Student: How does an antibody grip a surface crowded with acidic side chains, with only small greasy patches between them? The target is a DUF6898 domain-containing protein from Alphaproteobacteria.

Target: MSDATGSDDGDWEAIIEFRRIGTALQVIAIDPETGREVSMVGDPRLSRHELGRLAAQKLRYVLTKHADQSNG

Starting antibody Fv: VH: EVQLQQSGAELARPGASVKLSCKASGYTFTSYPIQWVKQRPGQGLEWIGAILPRFDYTRYIQNFKGKATLTADKSSSTAYMQLSSLASEDSAVYYCARLDDGSSGIRIQYWGQGTSVTVSS VL: DIVMTQSPASLSMAIGEKVTIRCITSTDIGTHLNWYQQKPGEPPKLLISETTNLQPGVPSRFSSSGYGTDFVFTIENMLSEDVADYYCLQVKRRDKTFGGGTKLEIK

Modelled complex:
Amino acid sequence: MSDATGSDDGDWEAIIEFRRIGTALQVIAIDPETGREVSMVGDPRLSRHELGRLAAQKLRYVLTKHADQSNG
Amino acid sequence: EVQLQQSGAELARPGASVKLSCKASGYTFTSYPIQWVKQRPGQGLEWIGAILPRFDYTRYIQNFKGKATLTADKSSSTAYMQLSSLASEDSAVYYCARLDDGSSGIRIQYWGQGTSVTVSS
Amino acid sequence: DIVMTQSPASLSMAIGEKVTIRCITSTDIGTHLNWYQQKPGEPPKLLISETTNLQPGVPSRFSSSGYGTDFVFTIENMLSEDVADYYCLQVKRRDKTFGGGTKLEIK
């Protein structure tokens, strides 16, 4: 499993925000170390805790994949 | 052009507090975290902590918890560091710097000019 | 905290000689190590990111290699303009840690 960008201390965490867009719930995860963020549309069957965890997972994947793939 | 302009030199007595400023320009202030770094005369660099202004999210190395307080004023694009209970070991140059992340990795790349703090009795 | 042991603490070199500075980390940081140069009265300047990525405008006589816990920074053919303090910085963790620095002087 690849590490998140610039951090591998086991207590990595993201800031989670929820934003209502019409009837949908947008879930945003932000990396406080870098300011990078991702968003996803929240599954209404899931709790806010579960949605936050999924958004943080997406963020960690994106941070790791971007660092591994970019040479710009 | 990204610029970080720091406040002027401070002379303080032991036990006092000072508040240093770091005014950012040339970029979206709230999107990038600001780092703070200490350098005592003739000594090395020491990372103090960081703030992400959008959320006022702060992080401090253990040695500076209770010593340094980081804040940000989004309307003026200015980051602040308050140093409390000043002692002679707090005499140093203090830098603010912007952290970037991208294809070349995480980089503390844009630096202010530094603010000298002198604590004397 | 990740402890960074940088050596030597100071170094005197003649023009044209090879400069070697080491940085040893207390834990595996992969390639997440940066190198800085600092001249008197100036803020630090980023020279190399992610162990090997030379920043724009930095001369090719500067280089670095390493992985995990053992890193080496090299200046080929020292010039007088290279007189400065040099620092490694780990960016693996959110709590950043500088090495103790190396003061480079002309012999």

Tutor: Charges need partners, and nonpolar patches need a close fit. Every structure and binding effect here is a model's prediction, not an experimental result. Numbering runs sequentially along each chain; antibody residues are marked heavy or light, and the rest are the target's.

Student: The first round makes heavy Gly105Ser, light His32Lys and light Lys92Tyr, at positions with no steady target contact. What happens?

Tutor: A predicted gain, so this becomes the working design. The contacts don't explain it: no new side chain holds the target steadily, heavy Asp101 loses Thr34 and its Arg36 salt bridge, and heavy Arg54 nears the like-charged Arg19.

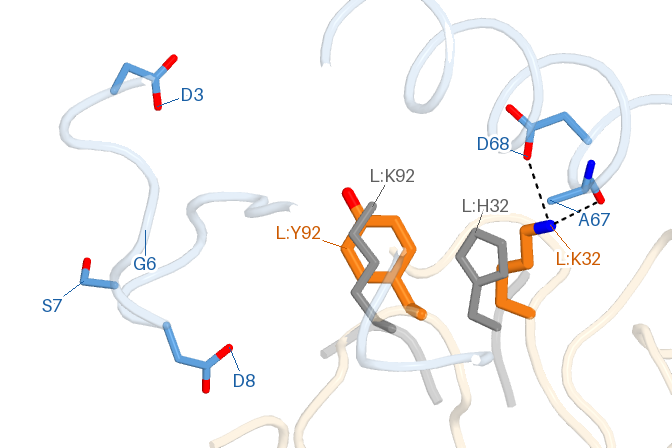
Light Lys92Tyr and His32Lys near Ser7, Asp8 and Ala67, with old side chains gray, new ones orange and target residues blue. Each close-up shows one of several predicted models, with close polar atoms joined by dashes; the text counts only contacts that most of the models share.

Student: Next come heavy Leu52Tyr, heavy Phe55Asp and light Lys32Asp. The leucine rests on Pro32 and Gly35, the phenylalanine on Ile15 and Ile30, and the lysine has no regular partner.

Tutor: That is predicted to bind far worse, with no reliable pose. Adding acids against an acidic target, one on a greasy patch, may be responsible, as may the tyrosine's bulk.

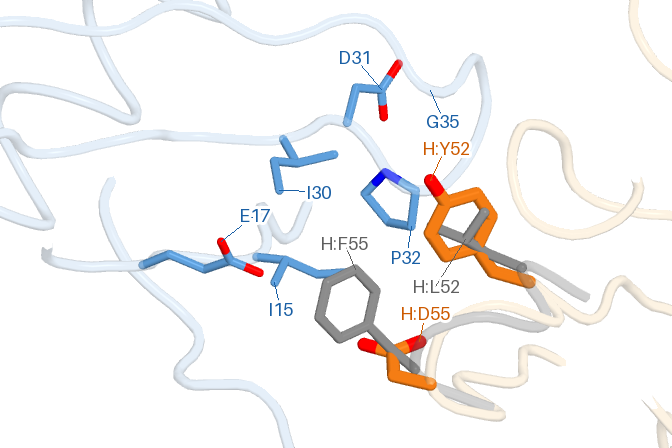
Heavy Leu52Tyr and Phe55Asp with Ile15, Ile30, Pro32 and Gly35.

Student: What about heavy Pro33Thr and Arg59Lys? The proline lies against Thr34; the arginine makes no lasting contact.

Tutor: A predicted loss, although the threonine hydrogen-bonds to Glu33's backbone and the lysine pairs with Asp11. Proline's rigidity and fit against Thr34 may be worth more.

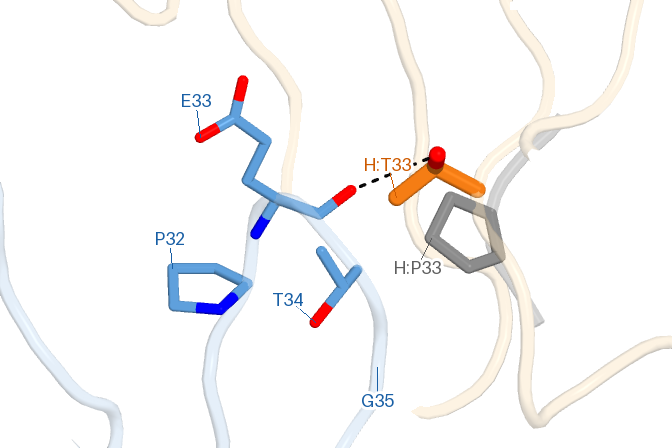
Heavy Pro33Thr beside Glu33 and Thr34.

Student: And heavy Leu52Met, heavy Ser104Glu and light Arg94Gln? The leucine covers Pro32 and Gly35, and the serine grazes Arg36, His66 and Ala67. The arginine touches Trp12, bonds to Glu13's backbone, and pairs with Asp31 and Glu33.

Tutor: This is a much poorer predicted binder, with no trustworthy placement. Glutamine cannot form salt bridges, which plausibly matters, but the swaps can't be separated.

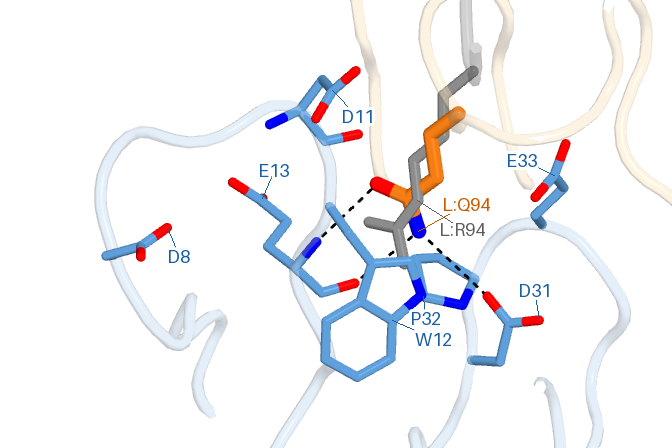
Light Arg94Gln with Trp12, Glu13, Asp31 and Glu33.

Student: Suppose heavy Leu52Gly and light Arg94Gly strip those same leucine and arginine contacts away.

Tutor: That is predicted to destabilize the complex severely, and no pose is convincing. Glycine presumably leaves gaps and loosens both loops.

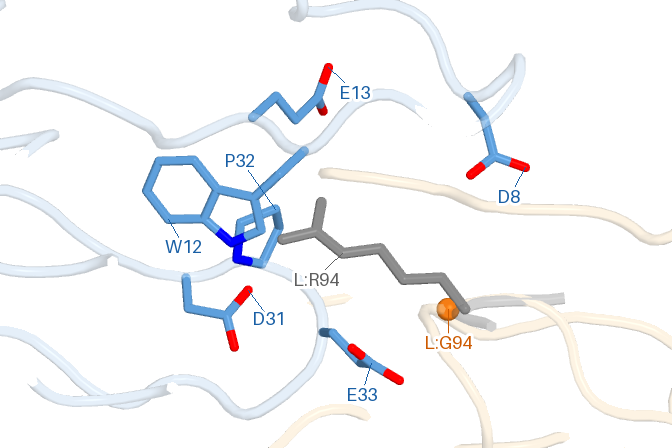
Light Arg94Gly, laid onto the earlier design's pose, near Trp12, Asp31 and Glu33.

Student: How do heavy Ser31Thr and Phe55Val fare? The serine brushes Thr34 and Gly35; the phenylalanine covers Ile15 and Ile30.

Tutor: The variant is superior by the score, and both swaps carry forward. The threonine still only brushes the surface, valine keeps just Ile15, and heavy Tyr57 loses a contact with Glu13. Perhaps a compact nonpolar group fits more easily, though the contacts show no clear cause.

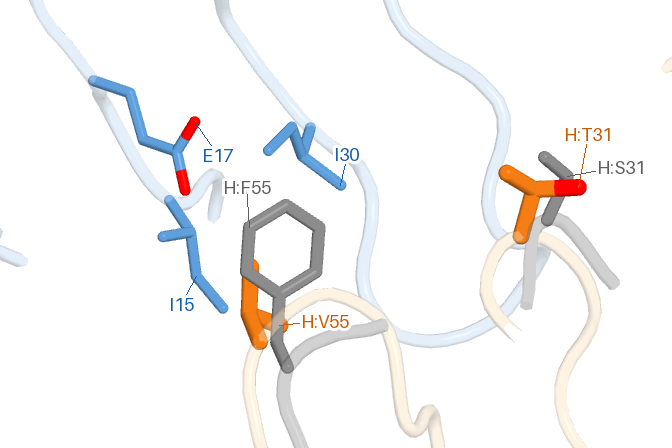
Heavy Phe55Val and Ser31Thr, with Ile15, Glu17 and Ile30.

Student: Now heavy Thr31Phe, heavy Leu99Trp and light Arg94Ala. The threonine skims Thr34 and Gly35, and the leucine meets Thr34. The arginine lies along Asp11, Trp12, Glu13, Pro32 and Glu33, and pairs with Asp31.

Tutor: It is predicted to bind worse. Phenylalanine adds no contact, tryptophan loses Thr34, and heavy Ile106 leaves Glu33. Alanine retains backbone bonds to Asp11 and Glu33, but probably lacks the reach and charge this acidic stretch suits.

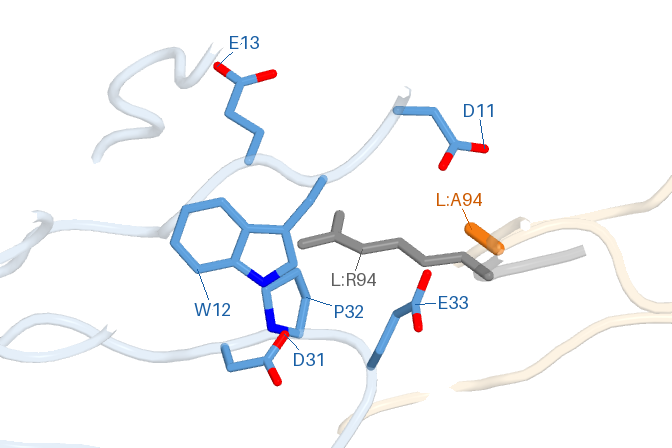
Light Arg94Ala with Asp11, Trp12, Asp31 and Glu33.

Student: What of heavy Tyr57Leu and Arg59Lys? The tyrosine sits on Ile15 and Pro32, and the arginine now pairs with Asp11.

Tutor: Inferior by the score. Leucine keeps both neighbours, but lysine misses Asp11, the pose shifts, and light Arg94 lets go of Glu13. Either the ring or the salt bridge may have been steadying things.

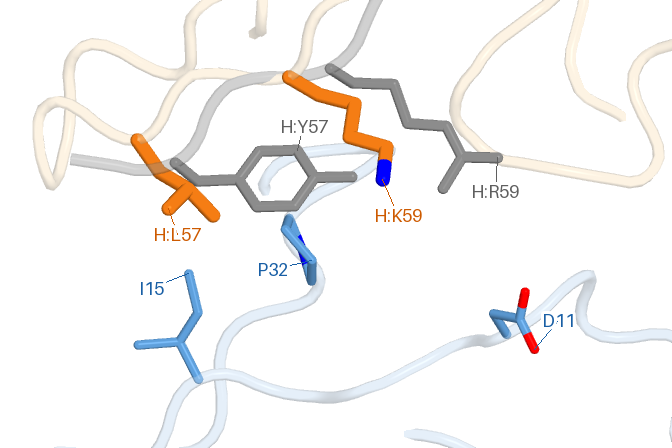
Heavy Tyr57Leu and Arg59Lys with Asp11, Ile15 and Pro32.

Student: Then heavy Asp56Gly, heavy Ile106Arg and light Arg94Asn? The aspartate has no stable contact, the isoleucine touches Glu33, and the arginine holds that same acidic stretch.

Tutor: The result is a predicted loss. The pose moves, and heavy Arg106 pairs with Glu33 and touches Thr34, while asparagine keeps only Glu33. The new bridge may not repay the lost network.

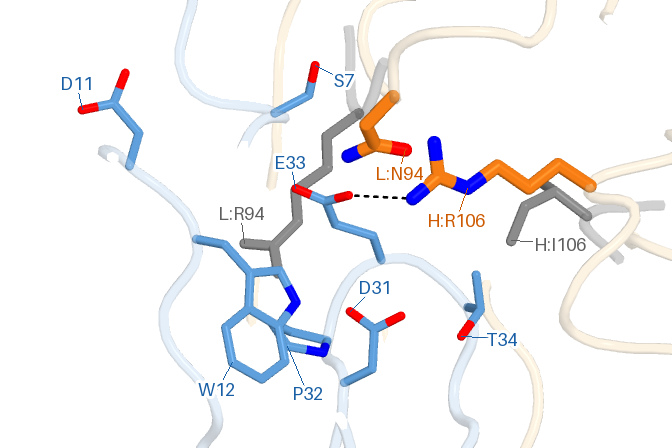
Light Arg94Asn and heavy Ile106Arg with Asp11, Asp31, Glu33 and Thr34.

Student: Heavy Leu52Val and Tyr57Trp replace the leucine on Pro32 and Gly35 and the tyrosine on Ile15 and Pro32. With what effect?

Tutor: A large predicted loss. Tryptophan adds Glu13, but valine no longer reaches Gly35, which heavy Pro33 now touches. Leucine's exact shape may matter, or the larger ring may crowd the patch.

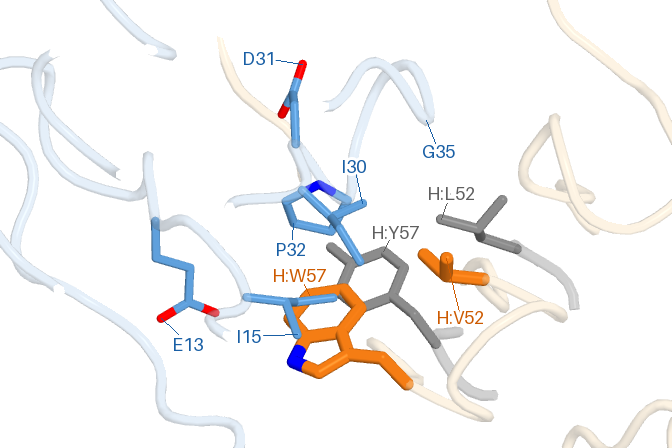
Heavy Tyr57Trp and Leu52Val with Glu13, Ile15, Pro32 and Gly35.

Student: Consider heavy Thr31Ser, Ser103Arg and Ser104Asp. The threonine grazes Thr34 and Gly35, and heavy Ser103 grazes Arg36. Heavy Ser104 bonds to the backbones of Leu63 and Ala67.

Tutor: Together they are predicted to stabilize the complex, giving a new working design. The arginine lies against Thr34 and Arg36 and hydrogen-bonds to Gly35's backbone, while the aspartate moves onto His66. Heavy Ser31 stays marginal, and light Arg94 loses its Glu13 bond. The arginine's reach is a plausible cause, but it isn't tested alone.

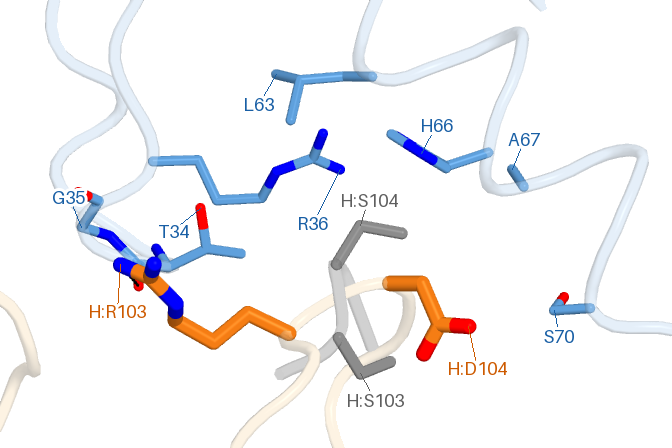
Heavy Ser104Asp and Ser103Arg with Thr34, Gly35, Arg36 and His66.

Student: And heavy Arg54Tyr with Asp104Phe? The arginine bridges Glu17 and Glu37 and touches Ile30, though near Arg19. The aspartate contacts His66.

Tutor: A poorer predicted binder. Tyrosine keeps only Ile30; phenylalanine touches Arg36 and His66. Losing the salt bridges probably outweighs any relief from Arg19's repulsion.

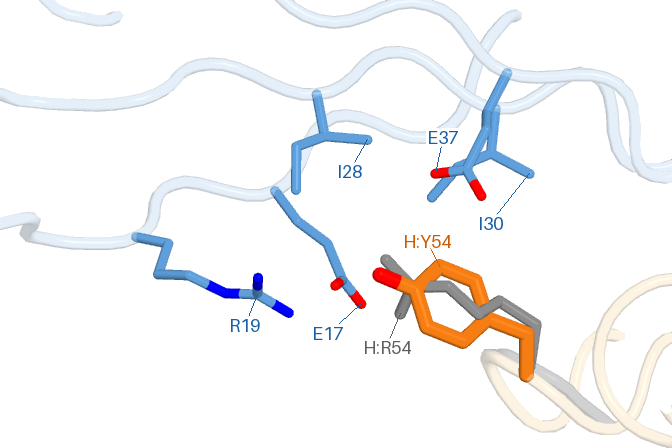
Heavy Arg54Tyr with Glu17, Arg19, Ile30 and Glu37.

Student: What about heavy Leu52Tyr, heavy Leu99Gln and light Arg94Trp? The first leucine meets Pro32 and Gly35, the second Thr34, and the arginine now pairs with Asp11 and touches Glu33.

Tutor: They are predicted to destabilize the complex greatly, leaving no dependable pose. Every variant replacing heavy Leu52 has fallen sharply, which suggests a snug fit, though other swaps always accompany it.

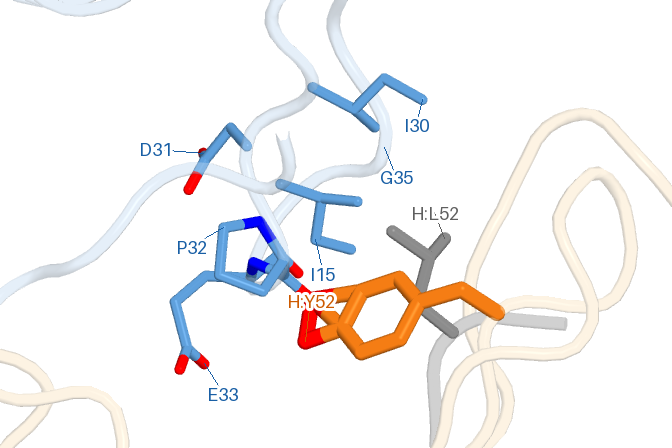
Heavy Leu52Tyr with Ile30, Pro32 and Gly35.

Student: How about heavy Arg54Leu, Tyr57Phe and Asp104Asn? Those residues hold, respectively, Glu17, Glu37 and Ile30; Ile15 and Pro32; and His66.

Tutor: This variant is predicted to bind worse. Phenylalanine preserves the packing and asparagine adds a hydrogen bond to Arg36, but leucine keeps only Ile30. Again the missing positive charge is the likely cost.

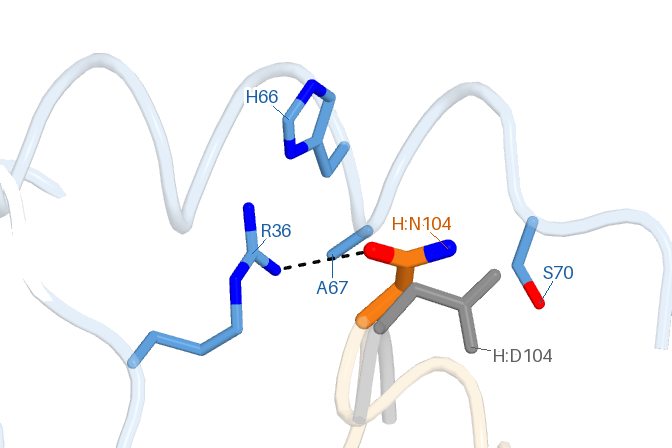
Heavy Asp104Asn with Arg36 and His66.

Student: And heavy Val55Phe, light Tyr92Lys and light Arg93Ser? The valine touches Ile15, the tyrosine now rests on Asp8 and bonds to its backbone, and the arginine hardly reaches Glu33.

Tutor: That comes out inferior by the score. Phenylalanine spreads over Ser2, Ile15, Glu17 and Ile30, and heavy Arg103 gains packing on Gly35, but heavy Arg54 loses Ile30. Lysine drops Asp8, and serine remains marginal. Two swaps undo parts of earlier gains, so either reversal could be responsible.

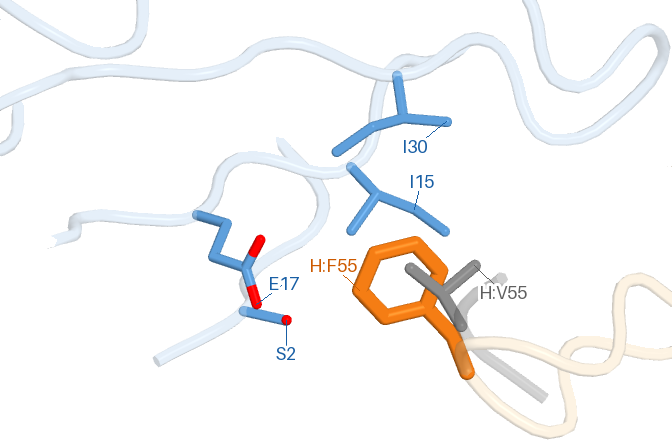
Heavy Val55Phe with Ser2, Ile15, Glu17 and Ile30.

Student: Which design is best overall?

Tutor: The working design from round eleven, a far better predicted binder than the start, with a moderately confident interface. It carries heavy Phe55Val, Ser103Arg, Ser104Asp and Gly105Ser, plus light His32Lys and Lys92Tyr.

Its sequence: VH: EVQLQQSGAELARPGASVKLSCKASGYTFTSYPIQWVKQRPGQGLEWIGAILPRVDYTRYIQNFKGKATLTADKSSSTAYMQLSSLASEDSAVYYCARLDDGRDSIRIQYWGQGTSVTVSS VL: DIVMTQSPASLSMAIGEKVTIRCITSTDIGTKLNWYQQKPGEPPKLLISETTNLQPGVPSRFSSSGYGTDFVFTIENMLSEDVADYYCLQVYRRDKTFGGGTKLEIK

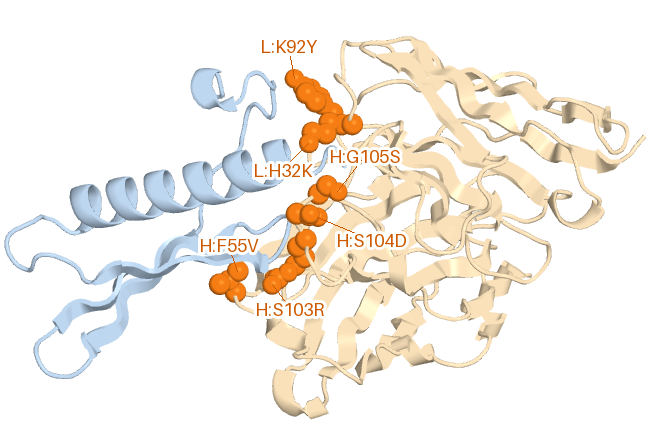
The whole final complex, target pale blue and binder pale orange, with side chains that differ from the start as orange spheres.

Student: So what does this target want?

Tutor: The predictions favor a close-fitting nonpolar centre: heavy Leu52 on Pro32 and Gly35, heavy Pro33 and Leu99 on Thr34, and compact heavy Val55 with aromatic heavy Tyr57 on Ile15. Around it they favor long positive side chains: heavy Arg54 for Glu17 and Glu37, light Arg94 for Asp11 and nearby acids, and light Lys96 for Glu33. Heavy Arg103 and light Tyr92 add backbone hydrogen bonds at Gly35 and Asp8.

They disfavor reshaping heavy Leu52, removing the charge of heavy Arg54 or light Arg94, and putting an acid on the isoleucine patch. Since the swaps come in groups, each preference is an inference, and extra contacts alone do not ensure a predicted gain.